# Recognizing a helical surface on a phage integrase domain

A surface that mixes polar and nonpolar groups asks two things of a binder: it must cover exposed hydrocarbon, and it must offer new partners to the polar groups it strips of water. The target here, a phage integrase SAM-like domain-containing protein from Lysinibacillus, poses this problem across neighboring helices and loops, where amides, hydroxyls and charges lie among isoleucines and tyrosines. The binder is a helical minibinder of 94 residues.

Target sequence: MTLHDYLDFWMKEYVDLKLEPNTYYNYESTIRNHIAPHLGKYKVKSLTPHVTQQFINLKTREGYARQSLSIIIGILSKALNHAVYPYKYIKENPIHYVELMKDKKRKPTREELKIQPKDI

Starting binder: SEDEEDAAELEEKFERYAELTENNNFQEATNVLAEVLPDDVLDSYVDRIQGDEGVLPDDETAEEAFSALAEALEAEGATDEARLFLSFLARYLQ

The two are predicted to dock like this:
């Protein structure tokens, strides 16, 4: 069973039935555009922390912020938790060991964001 | 002034965020927020929308996404920033 096949199963059996429609669309878009192209052909049992970390490193080099990568990883981790239980396709979730790179670009502080609205 | 230039730049970025979310480009939308929000604020927002029930609250419009963001900013003590986001949202949804 490939990751792509498992994620299709999970989307139908859990996400479509249990979660709100825009959450479904967010998960579907994330799987189609970010997860499946790079990881989808791996067997679920062949996903290792190393493979997952390489995927994150690739996305970081493409300019995706840590928080954007956190959304991708969160979706994948939820799916893999269900692959452990209740579906029992794997024995442990490999994503627990993944590290996210810090963003190199400077972000504003809360003080820098304090701008009075001109129009409400 | 510098405050007016910062507000205009922020407004442009929120317009881009709204466009990206309406087209289901959520990672790109989150990248836009990452350019303008402190890490602790954005981390709280992401954690909130990544809860057990899913990413976005009911009806999942741009308004509801910005309301969730404003609520996360208030929880982190960033009330003026929350009001600024809501003012930009009101302009884009007219």
């Amino acid at each position: 069973m490939t990751l792509h096949d498992y994620l299709d199963f999970w989307m139908k059996e859990y996400v479509d039935l249990k979660l709100e429609p825009n959450t479904y669309y967010n998960y579907e878009s994330t799987i189609r555009n970010h997860i499946a192209p790079h990881l989808g052909k791996y067997k679920v049992k062949s996903l290792t922390p190393h493979v997952t970390q390489q995927f994150i490193n690739l996305k970081t080099r493409e300019g995706y912020a840590r928080q954007s990568l956190s959304i991708i990883i969160g979706i994948l981790s939820k799916a893999l938790n269900h692959a452990v239980y209740p579906y029992k396709y794997i024995k442990e979730n490999p994503i627990h060991y993944v590290e996210l790179m810090k963003d190199k670009k400077r972000k504003p502080t809360r003080e820098e964001l304090k701008i009075q609205p001109k129009d409400i | 002034s510098e405050d007016e230039e910062d507000a205009a730049e922020l407004e442009e970025k929120f317009e881009r965020y709204a466009e990206l979310t309406e087209n289901n480009n959520f990672q790109e939308a989150t990248n836009v927020l990452a350019e303008v929000l402190p890490d602790d604020v954005l981390d709280s927002y992401v954690d909130r929308i990544q809860g057990d029930e899913g990413v976005l609250p009911d009806d999942e419009t741009a308004e509801e996404a910005f309301s969730a963001l404003a609520e996360a900013l208030e929880a982190e003590g960033a009330t003026d920033e929350a009001r600024l986001f809501l003012s930009f949202l009101a302009r884009y949804l007219q």

All structures and outcomes here are computed predictions, and real binding may differ. Each variant is compared with its parent, the best design so far. Substitutions are always in the binder, and target residues are identified as such.

## 1. D6Y

D6Y leaves predicted affinity about the same. The aspartate, in the binder's first helix, has no steady partner, whereas the tyrosine rests against target L113. The binder shifts and its V46 meets target Q67, but these additions bring no net benefit, and the parent stays.

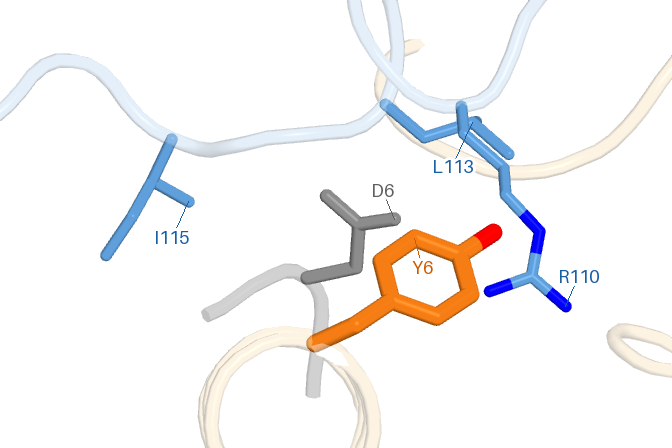
D6Y near target R110, L113 and I115, with the old side chain gray, the new one orange and target residues blue. Throughout, dashed lines are the polar contacts of just the one model drawn; only those that persist from model to model count as bonds in the text.

## 2. S87A

Computed binding goes down with S87A. The serine, in the fifth helix, makes no lasting contact with the target, and the variant cannot be placed reliably. The contacts do not explain the loss.

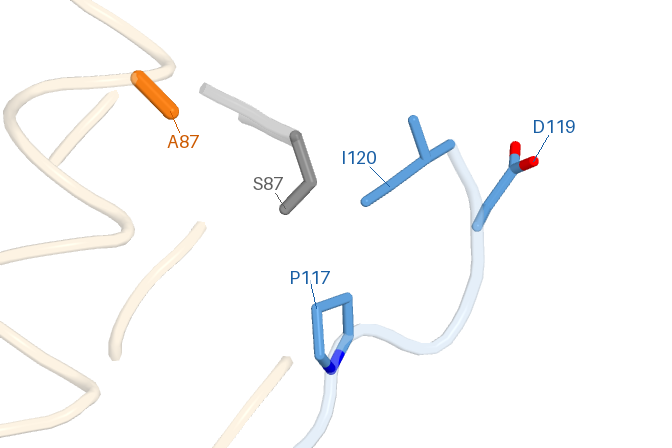
S87A overlaid on the parent's pose, with target P117, D119 and I120.

## 3. P38I

With P38I, predicted affinity is much lower. The proline lies against target L113 from the loop just before the third helix, and without it the binding geometry is uncertain. Isoleucine is also nonpolar, so the missing property may be proline's restraint on the backbone.

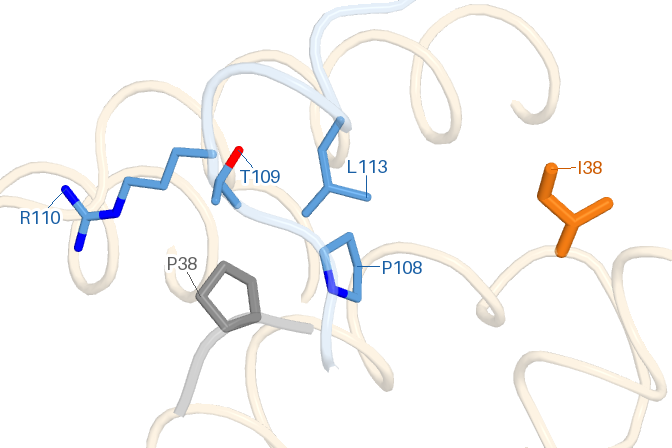
P38I overlaid on the parent's pose, with target P108, R110 and L113.

## 4. D6E, E53W and S87V

Together, D6E, E53W and S87V send computed binding sharply down. Of the original residues, only loop residue E53 even grazes the target, at L19. The variant has no dependable placement, and the loss cannot be traced to any one substitution.

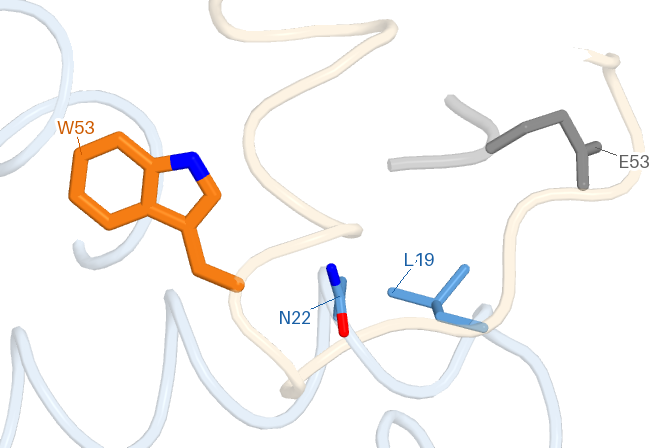
E53W overlaid on the parent's pose, with target L19 and N22.

## 5. E76F

E76F makes little difference to predicted affinity. A salt bridge from the fourth helix to target R110 gives way to a glancing touch on target L113. As the binder shifts, V46 reaches target Q67 and the N24 backbone loses its hydrogen bond to target S29. The salt bridge appears dispensable, though the substitution is not kept.

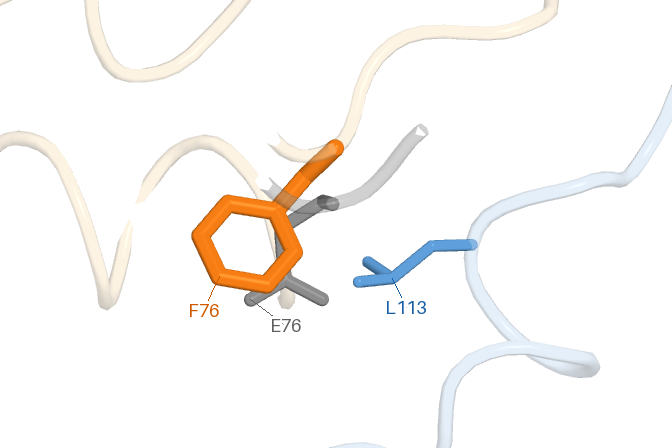
E76F near target L113, with the parent overlaid on the new pose.

## 6. F26I, N31H and D80N

Predicted affinity is far lower for F26I, N31H and D80N combined. In the parent's second helix, F26 leans on target N26, while N31 contacts target Y64 and hydrogen-bonds to the backbone of target A65. D80 has no steady partner. No convincing complex emerges, and the individual effects cannot be separated.

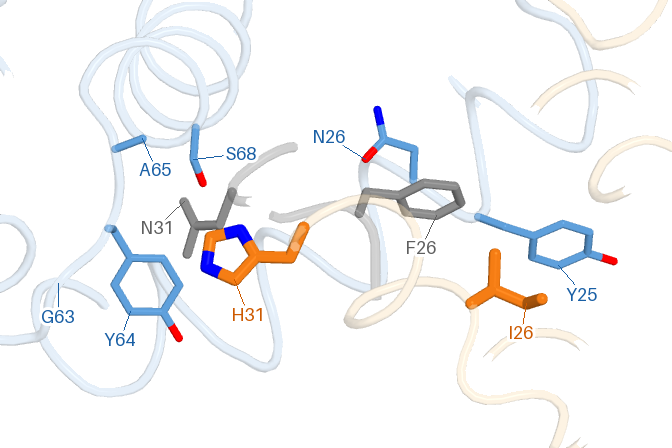
N31H and F26I overlaid on the parent's pose, with target N26, Y64 and A65.

## 7. Q27K, L42K and L84R

Q27K, L42K and L84R lower computed binding greatly. Binder Q27 sits among target T30, H34, Y64, S68 and I72, L42 rests on target Q67, and L84 lacks a regular contact. The variant's position is unresolved. Burying a lysine charge at position 27 could be costly, but that change is not tested alone.

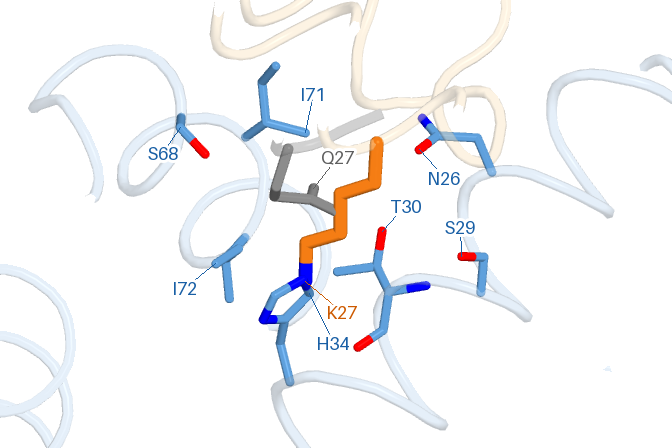
Q27K overlaid on the parent's pose, with target T30, H34, S68 and I72.

## 8. E4R

Predicted affinity is lower with E4R. This charge reversal in the first helix removes no steady contact, yet leaves the docking uncertain. The contacts offer no explanation.

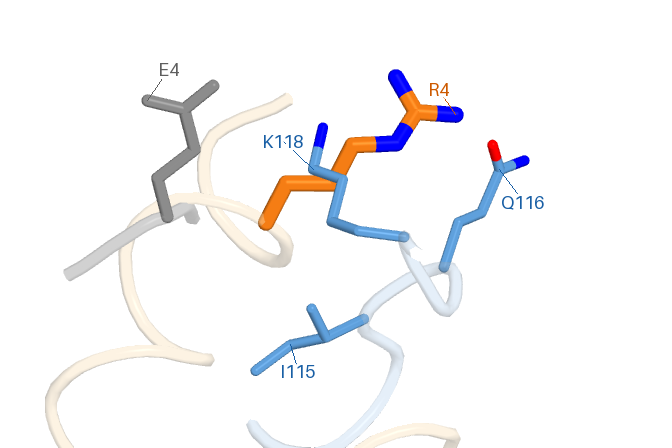
E4R overlaid on the parent's pose, with target I115, Q116 and K118.

## 9. L56R

L56R brings computed binding down. The loop leucine only brushes target N22 and T23, and the arginine variant has no well-defined fit. A long, charged side chain may suit this loop poorly, although such faint contacts are thin evidence.

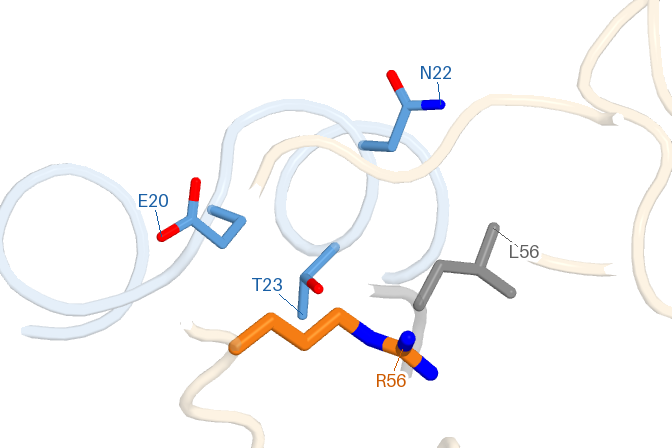
L56R overlaid on the parent's pose, with target E20, N22 and T23.

## 10. D6Y, Q27V and E60F

With D6Y, Q27V and E60F, predicted affinity is much higher, and this variant becomes the parent. V27 gives up glutamine's hydrogen bond to target T30 and nestles among target T30, H34, Y64, I71 and I72, a largely nonpolar setting that plausibly suits a compact hydrocarbon. Positions 6 and 60 previously lacked partners. Now Y6 lies against target R110 and L113, and the F60 backbone hydrogen-bonds to target N22.

The binder also moves: D3 pairs with target R110 and N31 bonds to the backbone of target G63, while V46 leaves target I71. D6Y alone was neutral, which points toward the other substitutions or the combination, without isolating a cause.

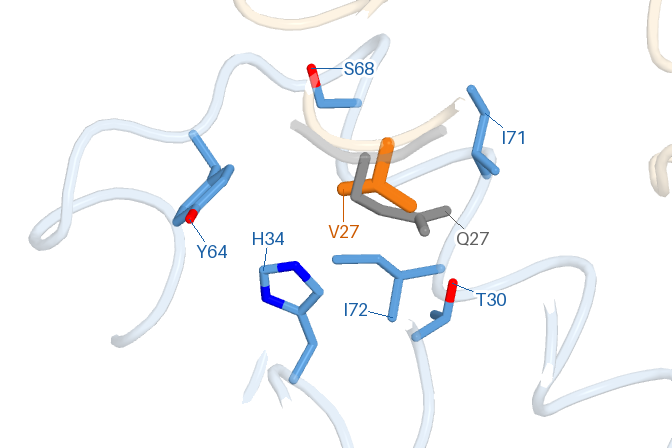
Q27V among target T30, H34, Y64, I71 and I72, with the earlier binder overlaid on the new pose.

## 11. N24G

Computed binding holds about steady with N24G. The loop loses asparagine's contact with target N22, but glycine forms a backbone-to-backbone hydrogen bond with target N26. Binder F26 also gains contacts with target N22 and N26, perhaps compensating. The parent keeps N24.

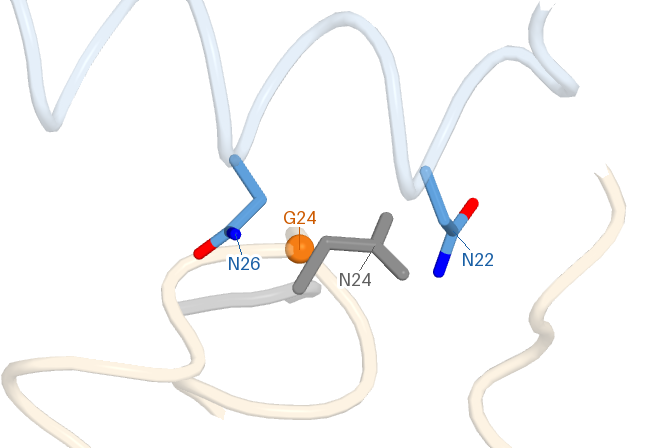
N24G beside target N22 and N26.

## 12. G54K

G54K leaves predicted affinity essentially unchanged and is not retained. Either residue only skims target S70 and G74. Farther along the loop, binder D58 trades its bonds with target T23 and K78 for contact with target E20, which brings a hydrogen bond but also puts like charges close together.

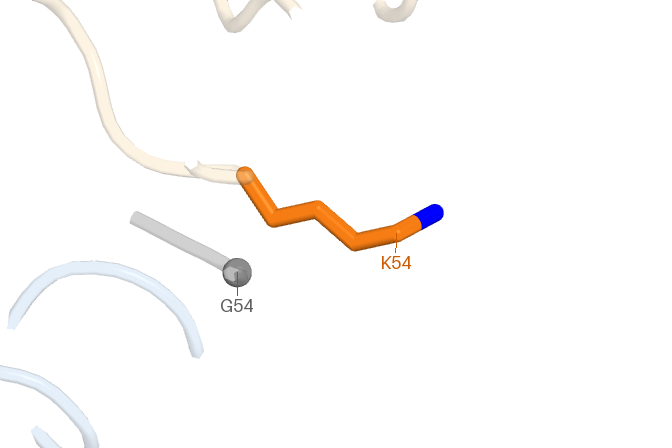
G54K, with no target residue close enough to be drawn.

## 13. F26I

Computed binding goes up with F26I alone, and the substitution is carried forward. Phenylalanine contacts only target N26. Isoleucine keeps that contact, adds a backbone hydrogen bond to it and reaches target I71. Nearby, binder N24 gains interactions with target Y25, N26 and S29, although binder T30 leaves target S68. The smaller, branched side chain probably lets this segment seat more closely. The loss in variant 6 may therefore reflect its other substitutions or its different parent.

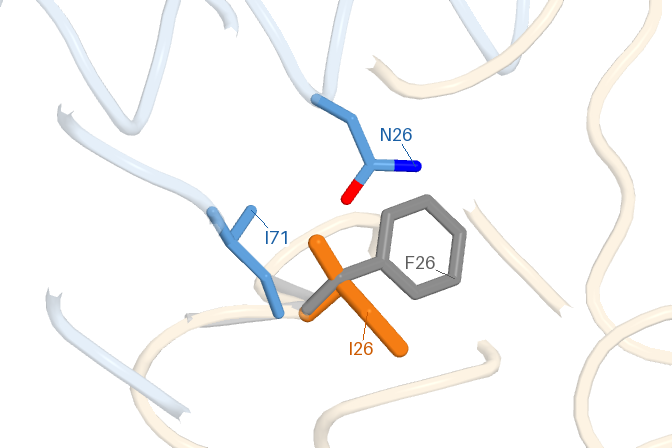
F26I beside target N26 and I71, with the earlier binder overlaid on the new pose.

## 14. T30S

Predicted affinity is about level after T30S. Threonine, in the second helix, touches target Q67 and I71, whereas serine hydrogen-bonds to target S68. Target I71 loses contact with binder I26 but gains binder V46, and binder Q50 loses its bond to target S70. The exchanges seem to balance, and threonine stays.

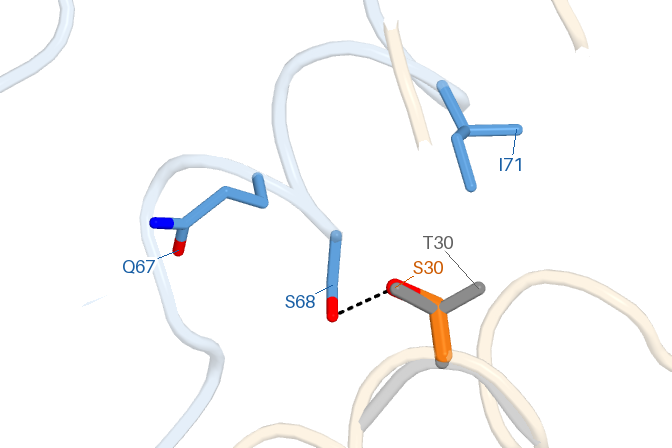
T30S near target Q67, S68 and I71, with the parent overlaid on the new pose.

## 15. N24G, I26L and N31D

Computed binding drops steeply with N24G, I26L and N31D. Glycine forfeits contacts with target N22, Y25 and N26. Leucine still reaches target I71 but no longer lies against target N26. Aspartate preserves most of N31's interactions except the bond to the backbone of target G63, probably because a carboxylate cannot donate to a carbonyl. Binder E28 also parts from target Y64. Any of these may contribute, since N24G was neutral only in a parent where N24 did less.

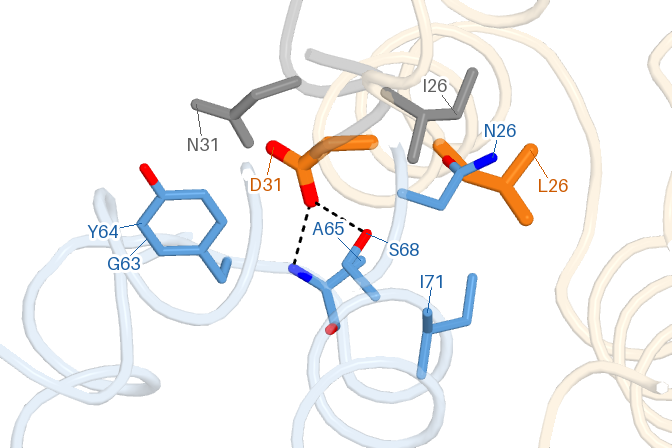
N31D and I26L with target N26, G63, Y64, S68 and I71.

## 16. N24Q, N31K and V46Q

The combination of N24Q, N31K and V46Q gives much lower predicted affinity. Q24 retains its packing but loses the side-chain hydrogen bonds to target N22 and N26, and K31 loses those to the target backbone at G63 and A65. Q46 adds a bond to target S70, while binder V55 leaves target G74 and I75. Asparagine's short reach may matter at both 24 and 31, though neither change is isolated.

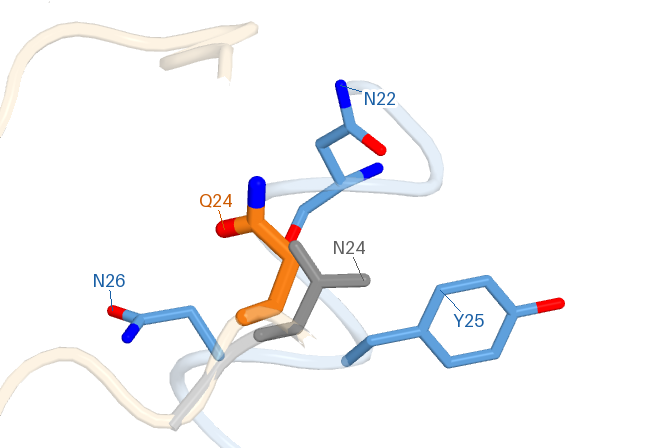
N24Q near target N22, Y25 and N26, with the parent overlaid on the new pose.

## 17. D43Y

D43Y lowers computed binding. From the third helix, aspartate forms a salt bridge with target R66 and a hydrogen bond with target Q67. Tyrosine merely rests on that glutamine, which also loses its bond to binder D39. Ring packing appears to be a poor replacement for charge pairing here.

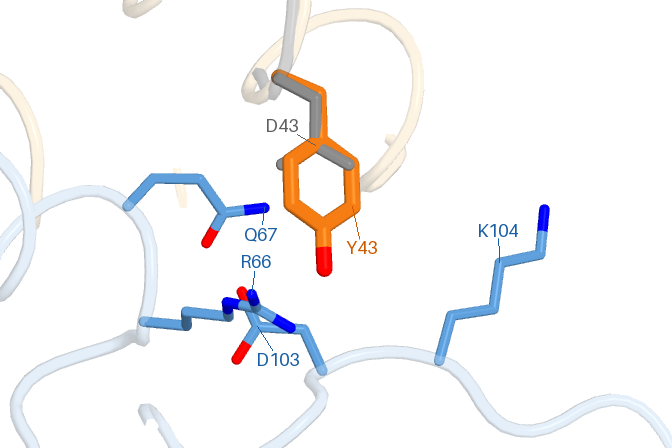
D43Y with target R66, Q67, D103 and K104.

## 18. N24Y, A34F and I49S

Predicted affinity falls a long way with N24Y, A34F and I49S. Y24 keeps a hydrogen bond to target N22 but loses those to target N26 and S29, and the backbones of binder N25 and I26 also release target N26. F34 turns a faint touch on target A65 into packing against target A65 and K107, while S49 loses a marginal contact with target I71. Disruption around target N26 is a plausible cause, but the substitutions are not separated.

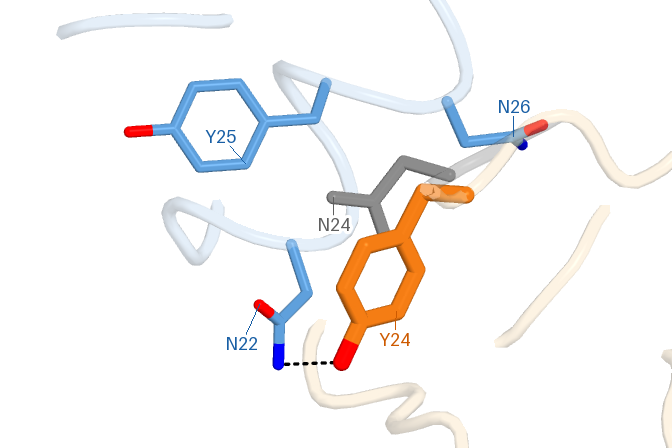
N24Y near target N22, Y25 and N26, with the parent overlaid on the new pose.

## What the predictions favor

The best design is variant 13, which carries D6Y, F26I, Q27V and E60F. Its predicted affinity is far higher than that of the starting binder, and its interface is modelled with confidence.

Final binder: SEDEEYAAELEEKFERYAELTENNNIVEATNVLAEVLPDDVLDSYVDRIQGDEGVLPDDFTAEEAFSALAEALEAEGATDEARLFLSFLARYLQ

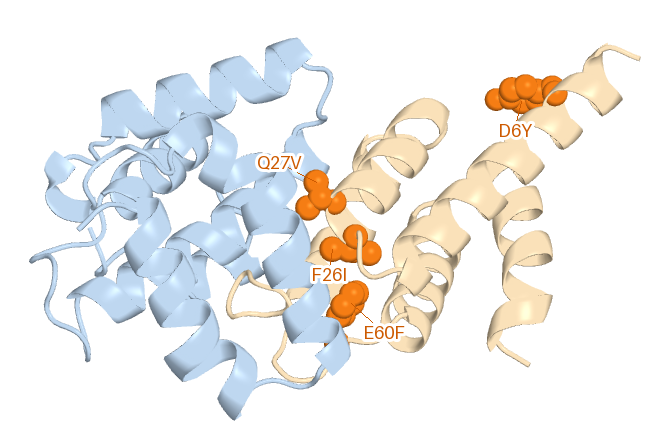
The final complex, with the target pale blue, the binder pale orange and side chains that differ from the start as orange spheres.

The predictions favor a compact nonpolar center surrounded by well-matched polar groups. Branched side chains at binder positions 26 and 27 meet target I71, with V27 also reaching target H34, Y64 and I72. On either side, short amides at 24 and 31 bond to target N22 and N26 and to the target backbone at G63 and A65, respectively. Position 30 accepts threonine or serine. Carboxylates at 39 and 43 engage target R66 and Q67, and the binder loop from 55 to 60 adds packing, backbone hydrogen bonds and a salt bridge to target K78. Y6 makes no steady contact in the final complex.

The predictions disfavor isoleucine in place of P38, tyrosine in place of D43 and arginine at 56, as well as the combinations that replace N31 or put lysine at 27. Positions outside the interface also call for care, since E4R and S87A each lower computed binding.